# Fitting a minibinder to nitrogen regulatory protein P-II

A tryptophan in a loop, with a phenylalanine as its next neighbor, is the most distinctive residue of this site on nitrogen regulatory protein P-II. The design set against this target is a minibinder of 69 residues.

Target sequence: MIRKRINPKEEKMKLLIVTVVEEFEKEILRLFKEAGIESYSGSDIDGYKNATSTLRTSSWFPSEKGGVESSMFFSFTEDGNIDALFKLIEAFNQNLDTNNPIKAVVVPIERSI

Starting binder: SRYRAQLIIAKAVLQGVMQKEAGLSPAEVRRNMIDSIETKAREAGENIDRALRLLLDGEEIPVSVTVRN

Folding the sequences together gives this model.
Amino acid sequence: MIRKRINPKEEKMKLLIVTVVEEFEKEILRLFKEAGIESYSGSDIDGYKNATSTLRTSSWFPSEKGGVESSMFFSFTEDGNIDALFKLIEAFNQNLDTNNPIKAVVVPIERSI
Amino acid sequence: SRYRAQLIIAKAVLQGVMQKEAGLSPAEVRRNMIDSIETKAREAGENIDRALRLLLDGEEIPVSVTVRN
């Protein structure tokens, strides 16, 4: 029964990655707070230039057709916070008038220190 | 530092998600992610070994994990 990585701390931590067009940057930060995600990092994505050299096509940057700047936020956080955030993002995206949804991906972490 | 390693990993994962959506094969995506991590870690002077463990232990591309809209 012990082979399932019985390190609860490591099992609770996931890598959350969120991308957002600049217009919605303040909104995603508000959603982070509502979900209880208090620690995160941000980076600008030079996605148009990087998409030309590194990324061929991507639904993650729908604004590449329109040239809108985007940001990436990431956090090592736990499933409870991530589940809350995903509900909030889903609600936000359902009410959008544009095709620039907030996108998120969650990656399990096998090990961390 | 841990922040730099985490940033390198996060960007590589995001790149992998985009490549998978663009139709690249799992093997090609994994190779590209490893190449990106190695290059950026070398440029930043970070320990590449930790970053690779986060990607390789699953044998699958991390981007196959749930993406919710």

Every structure and binding effect described here is computed, and none is measured. Each round makes one mutation in the parent sequence, meaning the best binder up to that point. Mutations always belong to the binder, while the loop tryptophan, W60, belongs to the target.

## The binder's first helix and a loop

Round 1. What does L14M, in the binder's first helix, do to target engagement?

Result: Engagement is predicted to weaken, so L14 stays. Methionine is more flexible than leucine, but neither this variant nor the starting binder can be placed reliably on the target, so no contacts explain the difference.

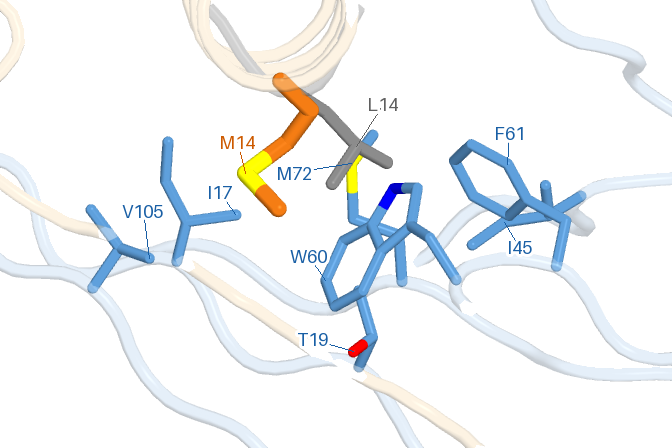
L14M is shown near target I17, T19, W60 and M72, with the old side chain in gray, the new one in orange and target residues in blue. Dashes in these pictures mark polar contacts in a single prediction; the text goes by what most predictions agree on, which may be fewer bonds.

Round 2. Does I9L, in the same helix, damage the interface?

Result: No, predicted binding roughly holds. The mutation only moves the branch point of a hydrophobic side chain, and the binder's placement remains uncertain. The parent sequence keeps I9.

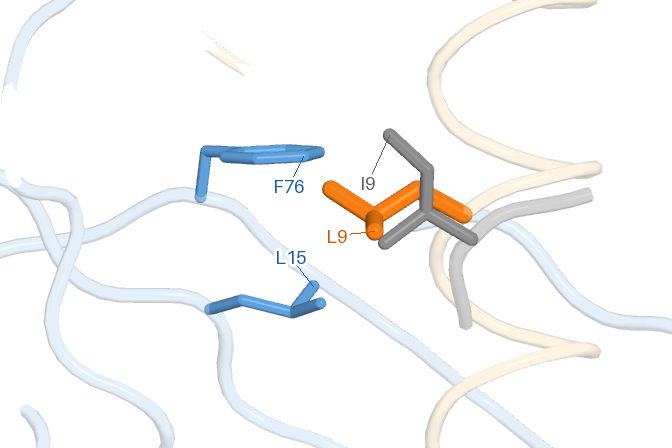
I9L is shown beside target L15 and F76.

Round 3. How does predicted affinity respond to G45R, in a binder loop?

Result: Predicted affinity falls, and G45 stays. Glycine allows backbone angles that arginine adopts poorly, which may matter in a loop, but neither version has a dependable docked structure to support that idea.

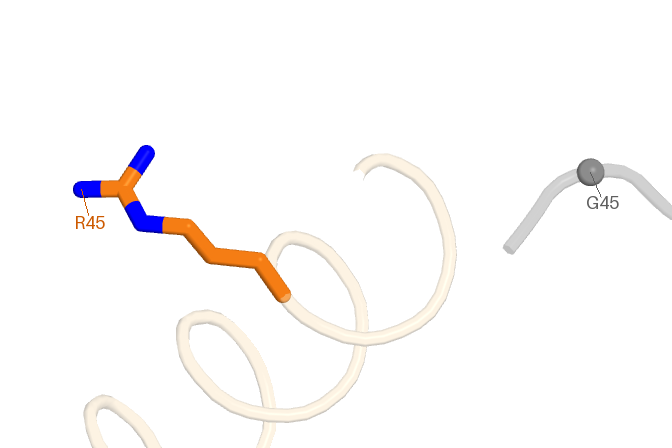
G45R is shown with the old binder overlaid on the new pose and no target residue near enough to draw.

Round 4. Relative to the parent sequence, should E21I in the first helix raise or lower binding?

Result: It is expected to lower it, so E21 stays. An acidic side chain becomes a branched hydrophobic one, but with the docking unresolved before and after, the cause is unclear.

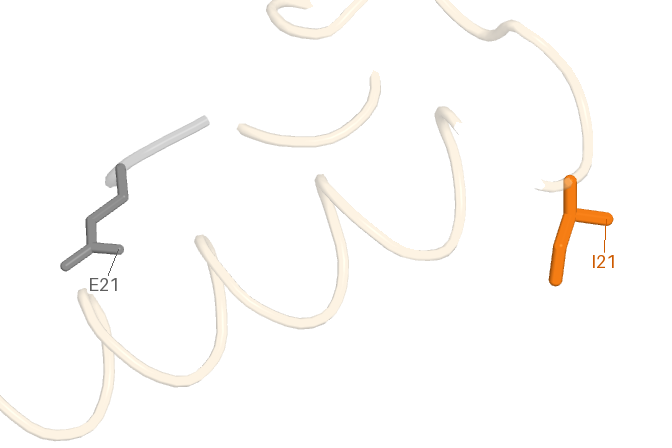
E21I is shown with the old binder overlaid on the new pose and no target residue within drawing range.

Round 5. What consequence does L14I have for target engagement?

Result: Weaker engagement is predicted, and L14 stays. Again there are no trustworthy contacts to compare. Since methionine and isoleucine both fall short, leucine's particular shape may matter beyond its hydrophobicity.

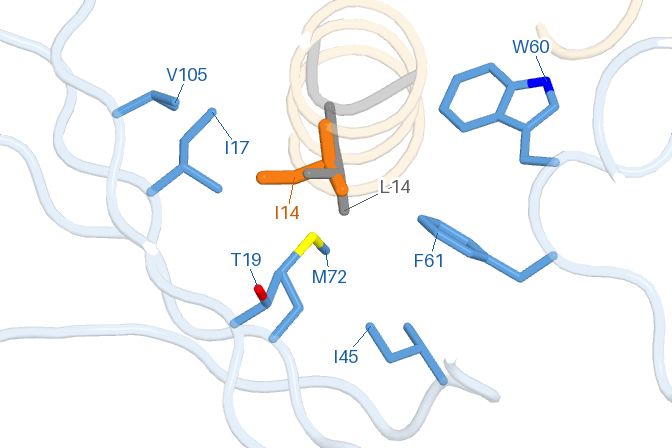
L14I is shown among target I17, T19, W60, M72 and V105.

Round 6. Does M18R, a helical turn further along, harm the interface?

Result: Yes, predicted binding suffers, and M18 stays. The mutation puts a positive charge in place of a nonpolar chain, but neither binder settles into a clear position from which to read a reason.

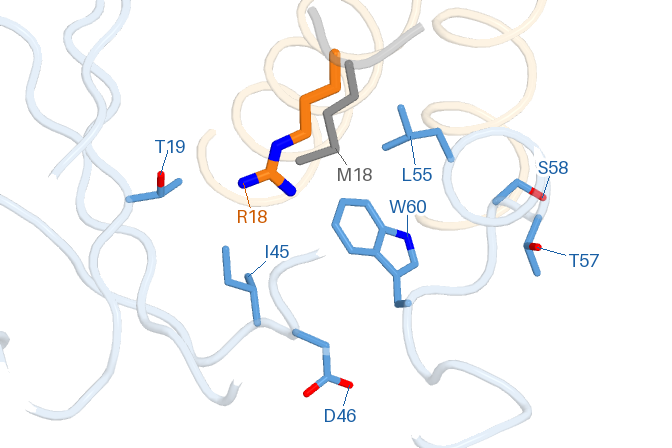
M18R is shown near target D46, L55, S58 and W60.

## The binder's strand and helix position 18

Round 7. What change in predicted affinity follows from L52F, in the binder's first strand?

Result: Predicted affinity rises sharply, and L52F enters the parent sequence. With L52 the binder has no well-defined placement, whereas F52 rests against target V107 and I109. The larger aromatic ring plausibly covers this hydrophobic patch more fully, helping to fix the binder in one orientation.

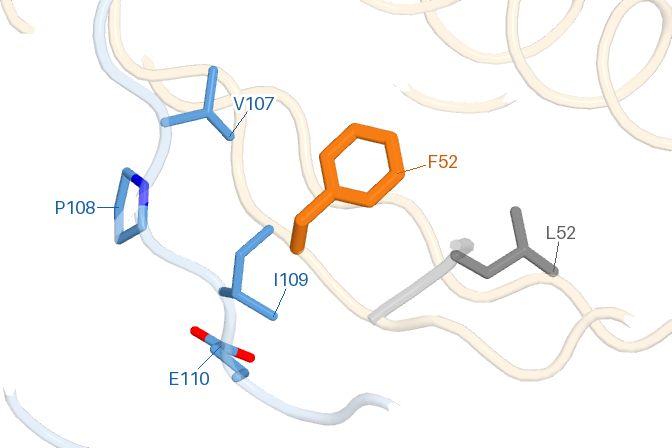
L52F is shown with target V107, P108, I109 and E110, the old binder overlaid on the new pose.

Round 8. Compared with the new parent sequence, would the adjacent mutation R53K raise or lower binding?

Result: Neither, as computed binding is about the same, and R53 stays. Both arginine and lysine lie against target E110 and form a salt bridge with it. Either positive side chain therefore seems adequate.

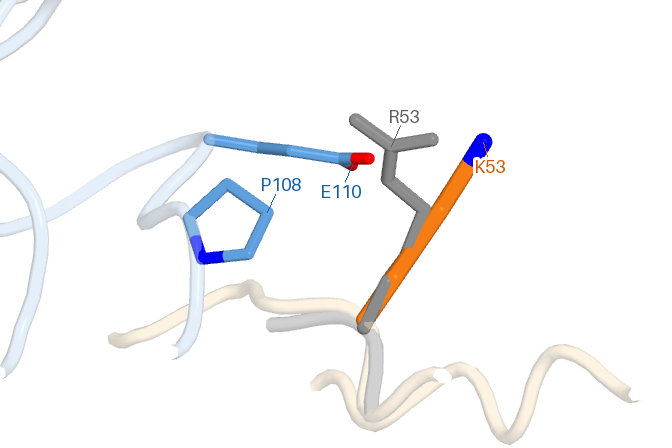
R53K is shown beside target P108 and E110.

Round 9. How does M18Q affect target engagement?

Result: Little change is predicted, so M18 stays. Methionine contacts target L55, S58, W60 and F61, while the more polar glutamine keeps only F61. Elsewhere, binder I9 gains contact with target F76, and binder V13 with target L15, which might offset the loss.

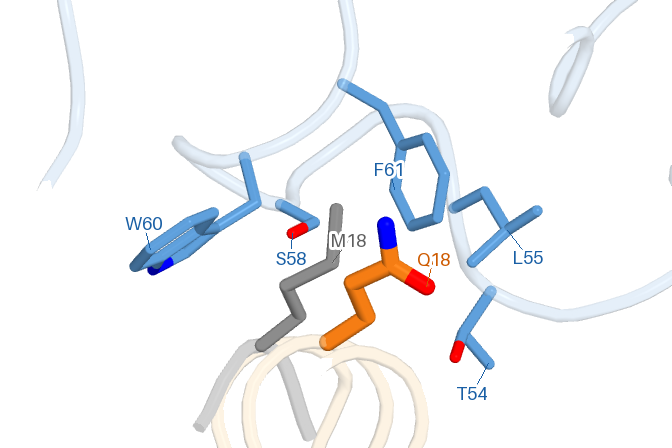
M18Q is shown with target T54, L55, S58, W60 and F61.

Round 10. Does L56W, further along the binder's strand, damage the interface?

Result: No, binding is expected to hold, and L56 stays. Neither side chain makes lasting contact with the target. A large aromatic ring presumably adds little when it has no target surface to cover.

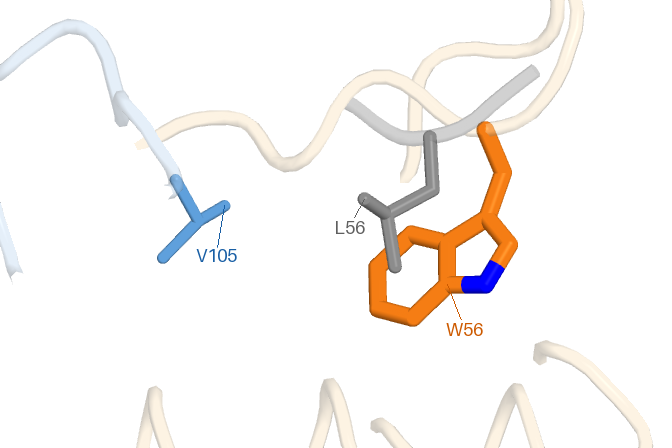
L56W is shown with target V105.

Round 11. What happens to predicted affinity with M18E?

Result: Predicted affinity falls, and M18 stays. Glutamate keeps contact with target S58 and F61 but loses L55 and W60. Binder L14 gains contact with target I17, and binder E21 gains a hydrogen bond to target W60, yet the design still fares worse. A charge beside nonpolar residues may carry a cost, at least in this parent sequence and arrangement.

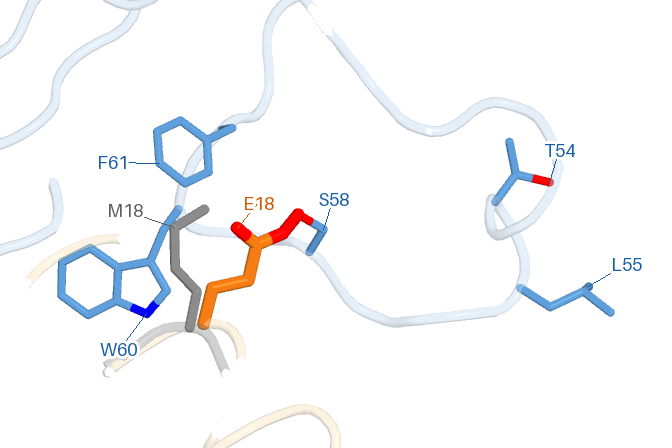
M18E is shown with target T54, L55, S58, W60 and F61.

Round 12. Relative to the parent sequence, should R50I in the strand raise or lower binding?

Result: It is predicted to raise it greatly, and R50I joins L52F in the parent sequence. Arginine contacts only target S112, whereas isoleucine also meets target I109, which binder F52 already touches. Isoleucine favors strands and probably extends this hydrophobic cluster.

Binder D49 also gains a backbone-to-backbone hydrogen bond with target I113, while binder I9 and V13 meet target F76 and L15, respectively. Those helix contacts also appear in round 9 without a net benefit, so the changes along the strand may matter more.

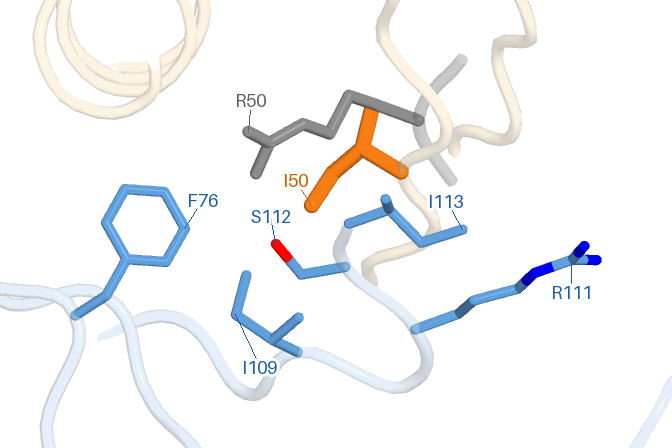
R50I is shown with target F76, I109, R111, S112 and I113.

## The target's W60 loop and C-terminal strand

Round 13. With I50 in place, what does M18Q do to target engagement?

Result: Modelled engagement is about the same, and M18 stays. Glutamine again keeps only target F61, and binder K11 loses both its packing and its backbone hydrogen bond with target Y48. No new contact compensates this time, suggesting that the design can spare these interactions.

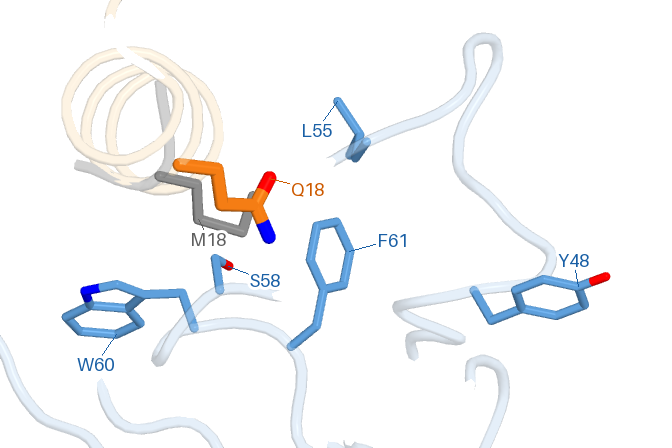
M18Q is shown with target Y48, L55, S58, W60 and F61.

Round 14. Does M18L harm the interface?

Result: Yes, predicted binding suffers severely, and M18 stays. Methionine sits against target L55, S58, W60 and F61, but with leucine the binder can no longer be placed reliably. Leucine's branched, nonpolar end may fit this spot poorly, although the contacts do not explain so large a loss.

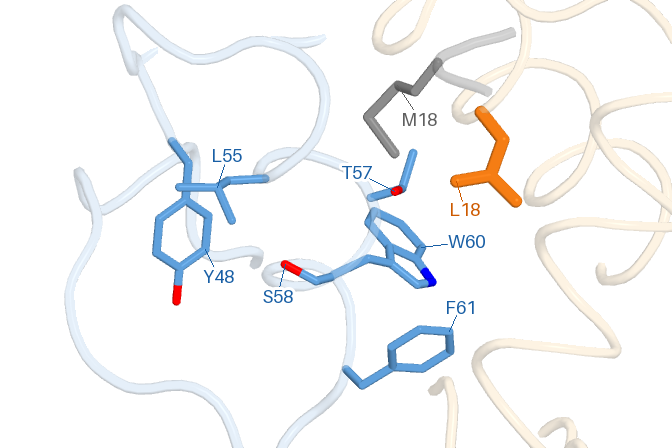
M18L is shown with target Y48, L55, T57, S58, W60 and F61.

Round 15. How does predicted affinity respond to D49E, in the binder's strand?

Result: Predicted affinity holds steady, and D49 stays. Both acids contact target R111 and I113, form a salt bridge with R111 and share a backbone hydrogen bond with I113. The extra methylene appears to be accommodated without adding anything.

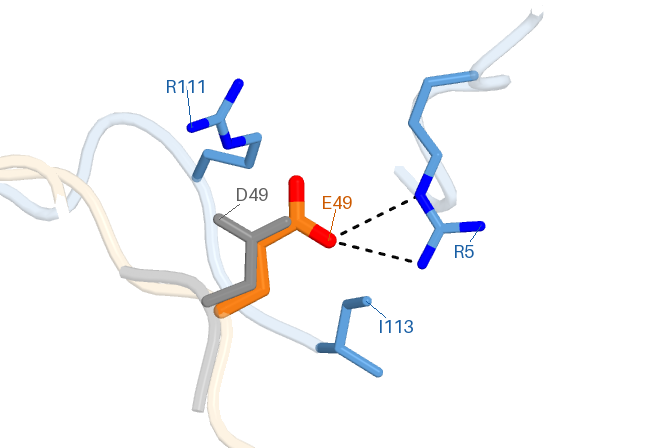
D49E is shown with target R5, R111 and I113.

Round 16. Against the parent sequence, would M18H raise or lower binding?

Result: Neither, since predicted binding hardly moves, and M18 stays. Of methionine's partners, histidine keeps only target F61. Binder K11 loses its packing and hydrogen bond with target Y48, and binder L14 loses contact with target W60. The contacts do not reveal why these losses cost so little.

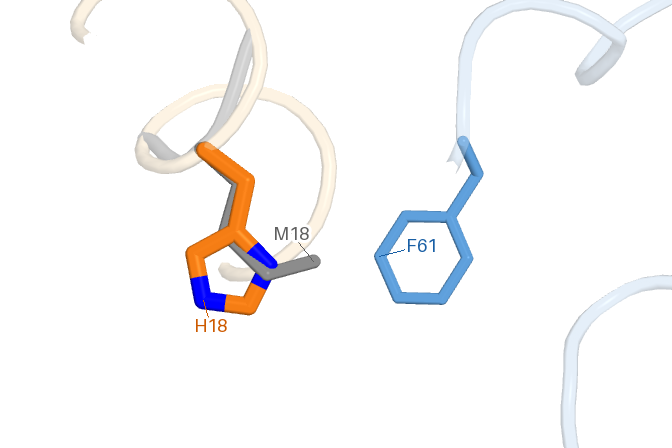
M18H is shown beside target F61, with the old binder overlaid on the new pose.

Round 17. What consequence does E21A have for target engagement?

Result: Essentially none is predicted, and E21 stays. Glutamate forms hydrogen bonds with target S58 and S59, including the S59 backbone. Alanine only grazes those residues and target W60, and binder M18 loses contact with target S58. The hydrogen bonds may bring little net gain because water can satisfy the same groups. If so, the setback in round 4 could reflect isoleucine itself or the different parent sequence.

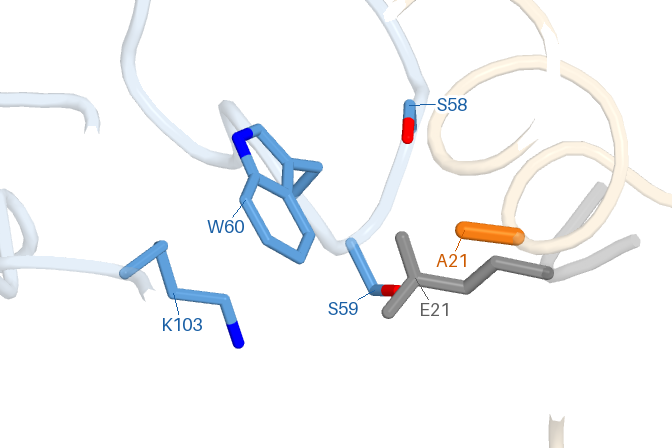
E21A is shown with target S58, S59, W60 and K103.

Round 18. Does M18E damage the interface now that the parent sequence carries I50?

Result: No, predicted binding roughly holds, and M18 stays. Glutamate contacts only target F61, and binder K11 again loses its interactions with target Y48. The same mutation is unfavorable in round 11, so a better-anchored strand may make this helix position more forgiving.

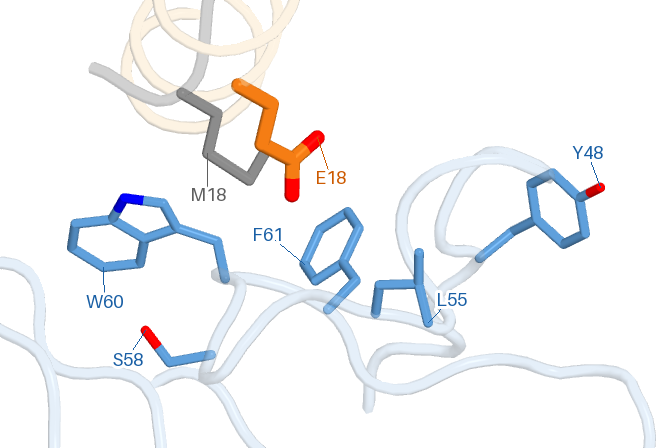
M18E is shown with target Y48, L55, S58, W60 and F61.

Round 19. What change in predicted affinity follows from L54F, in the binder's strand?

Result: Predicted affinity is about level, and L54 stays. Leucine and phenylalanine each merely brush target V107. The substitution that helps at position 52 apparently finds too little surface to cover here.

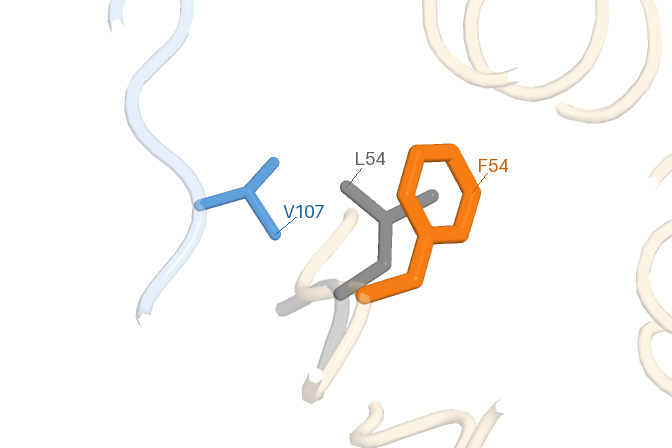
L54F is shown beside target V107.

## The whole interface

The best design overall is R50I+L52F. It is predicted to bind far better than the starting binder, and its modelled interface is well defined.

Final binder: SRYRAQLIIAKAVLQGVMQKEAGLSPAEVRRNMIDSIETKAREAGENIDIAFRLLLDGEEIPVSVTVRN

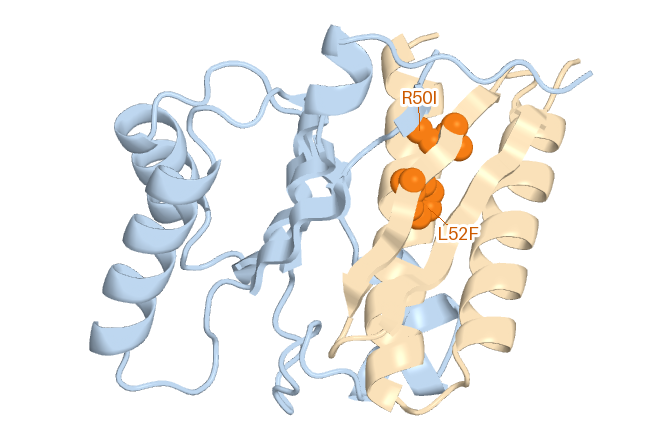
The final complex is shown with the target in pale blue, the binder in pale orange and the R50I+L52F side chains as orange spheres.

Above all, the predictions favor hydrophobic side chains where the binder's strand faces target V107 and I109: isoleucine at position 50 and phenylalanine at 52. Around them, binder D49 and A51 form backbone hydrogen bonds with the target's C-terminal segment. An acid at binder position 49 pairs with target R111, and a base at 53 pairs with target E110. Swaps that preserve these charges are tolerated, while removing the charges is untested.

The first helix supplies the other part of the modelled interface. Binder Y3, Q6, L7, I9, A10 and V13 cover a largely nonpolar surface that includes target L15, I17, M72, F74 and F76, although only position 9 among them is tested. Binder L14, V17 and M18 gather around target W60. Leucine is preferred at position 14, on evidence from the starting binder alone. Nothing tried beats methionine at 18, but with I50 and F52 present, glutamine, histidine and glutamate do about as well, as does alanine at 21.

The predictions argue most strongly against leucine at position 18. They also disfavor L14M, L14I, M18R, E21I and G45R in the starting binder, and M18E when the binder has F52 without I50. Larger rings at 54 and 56 bring no predicted gain, so added hydrophobic bulk is favored only where it meets the target and suits the local shape.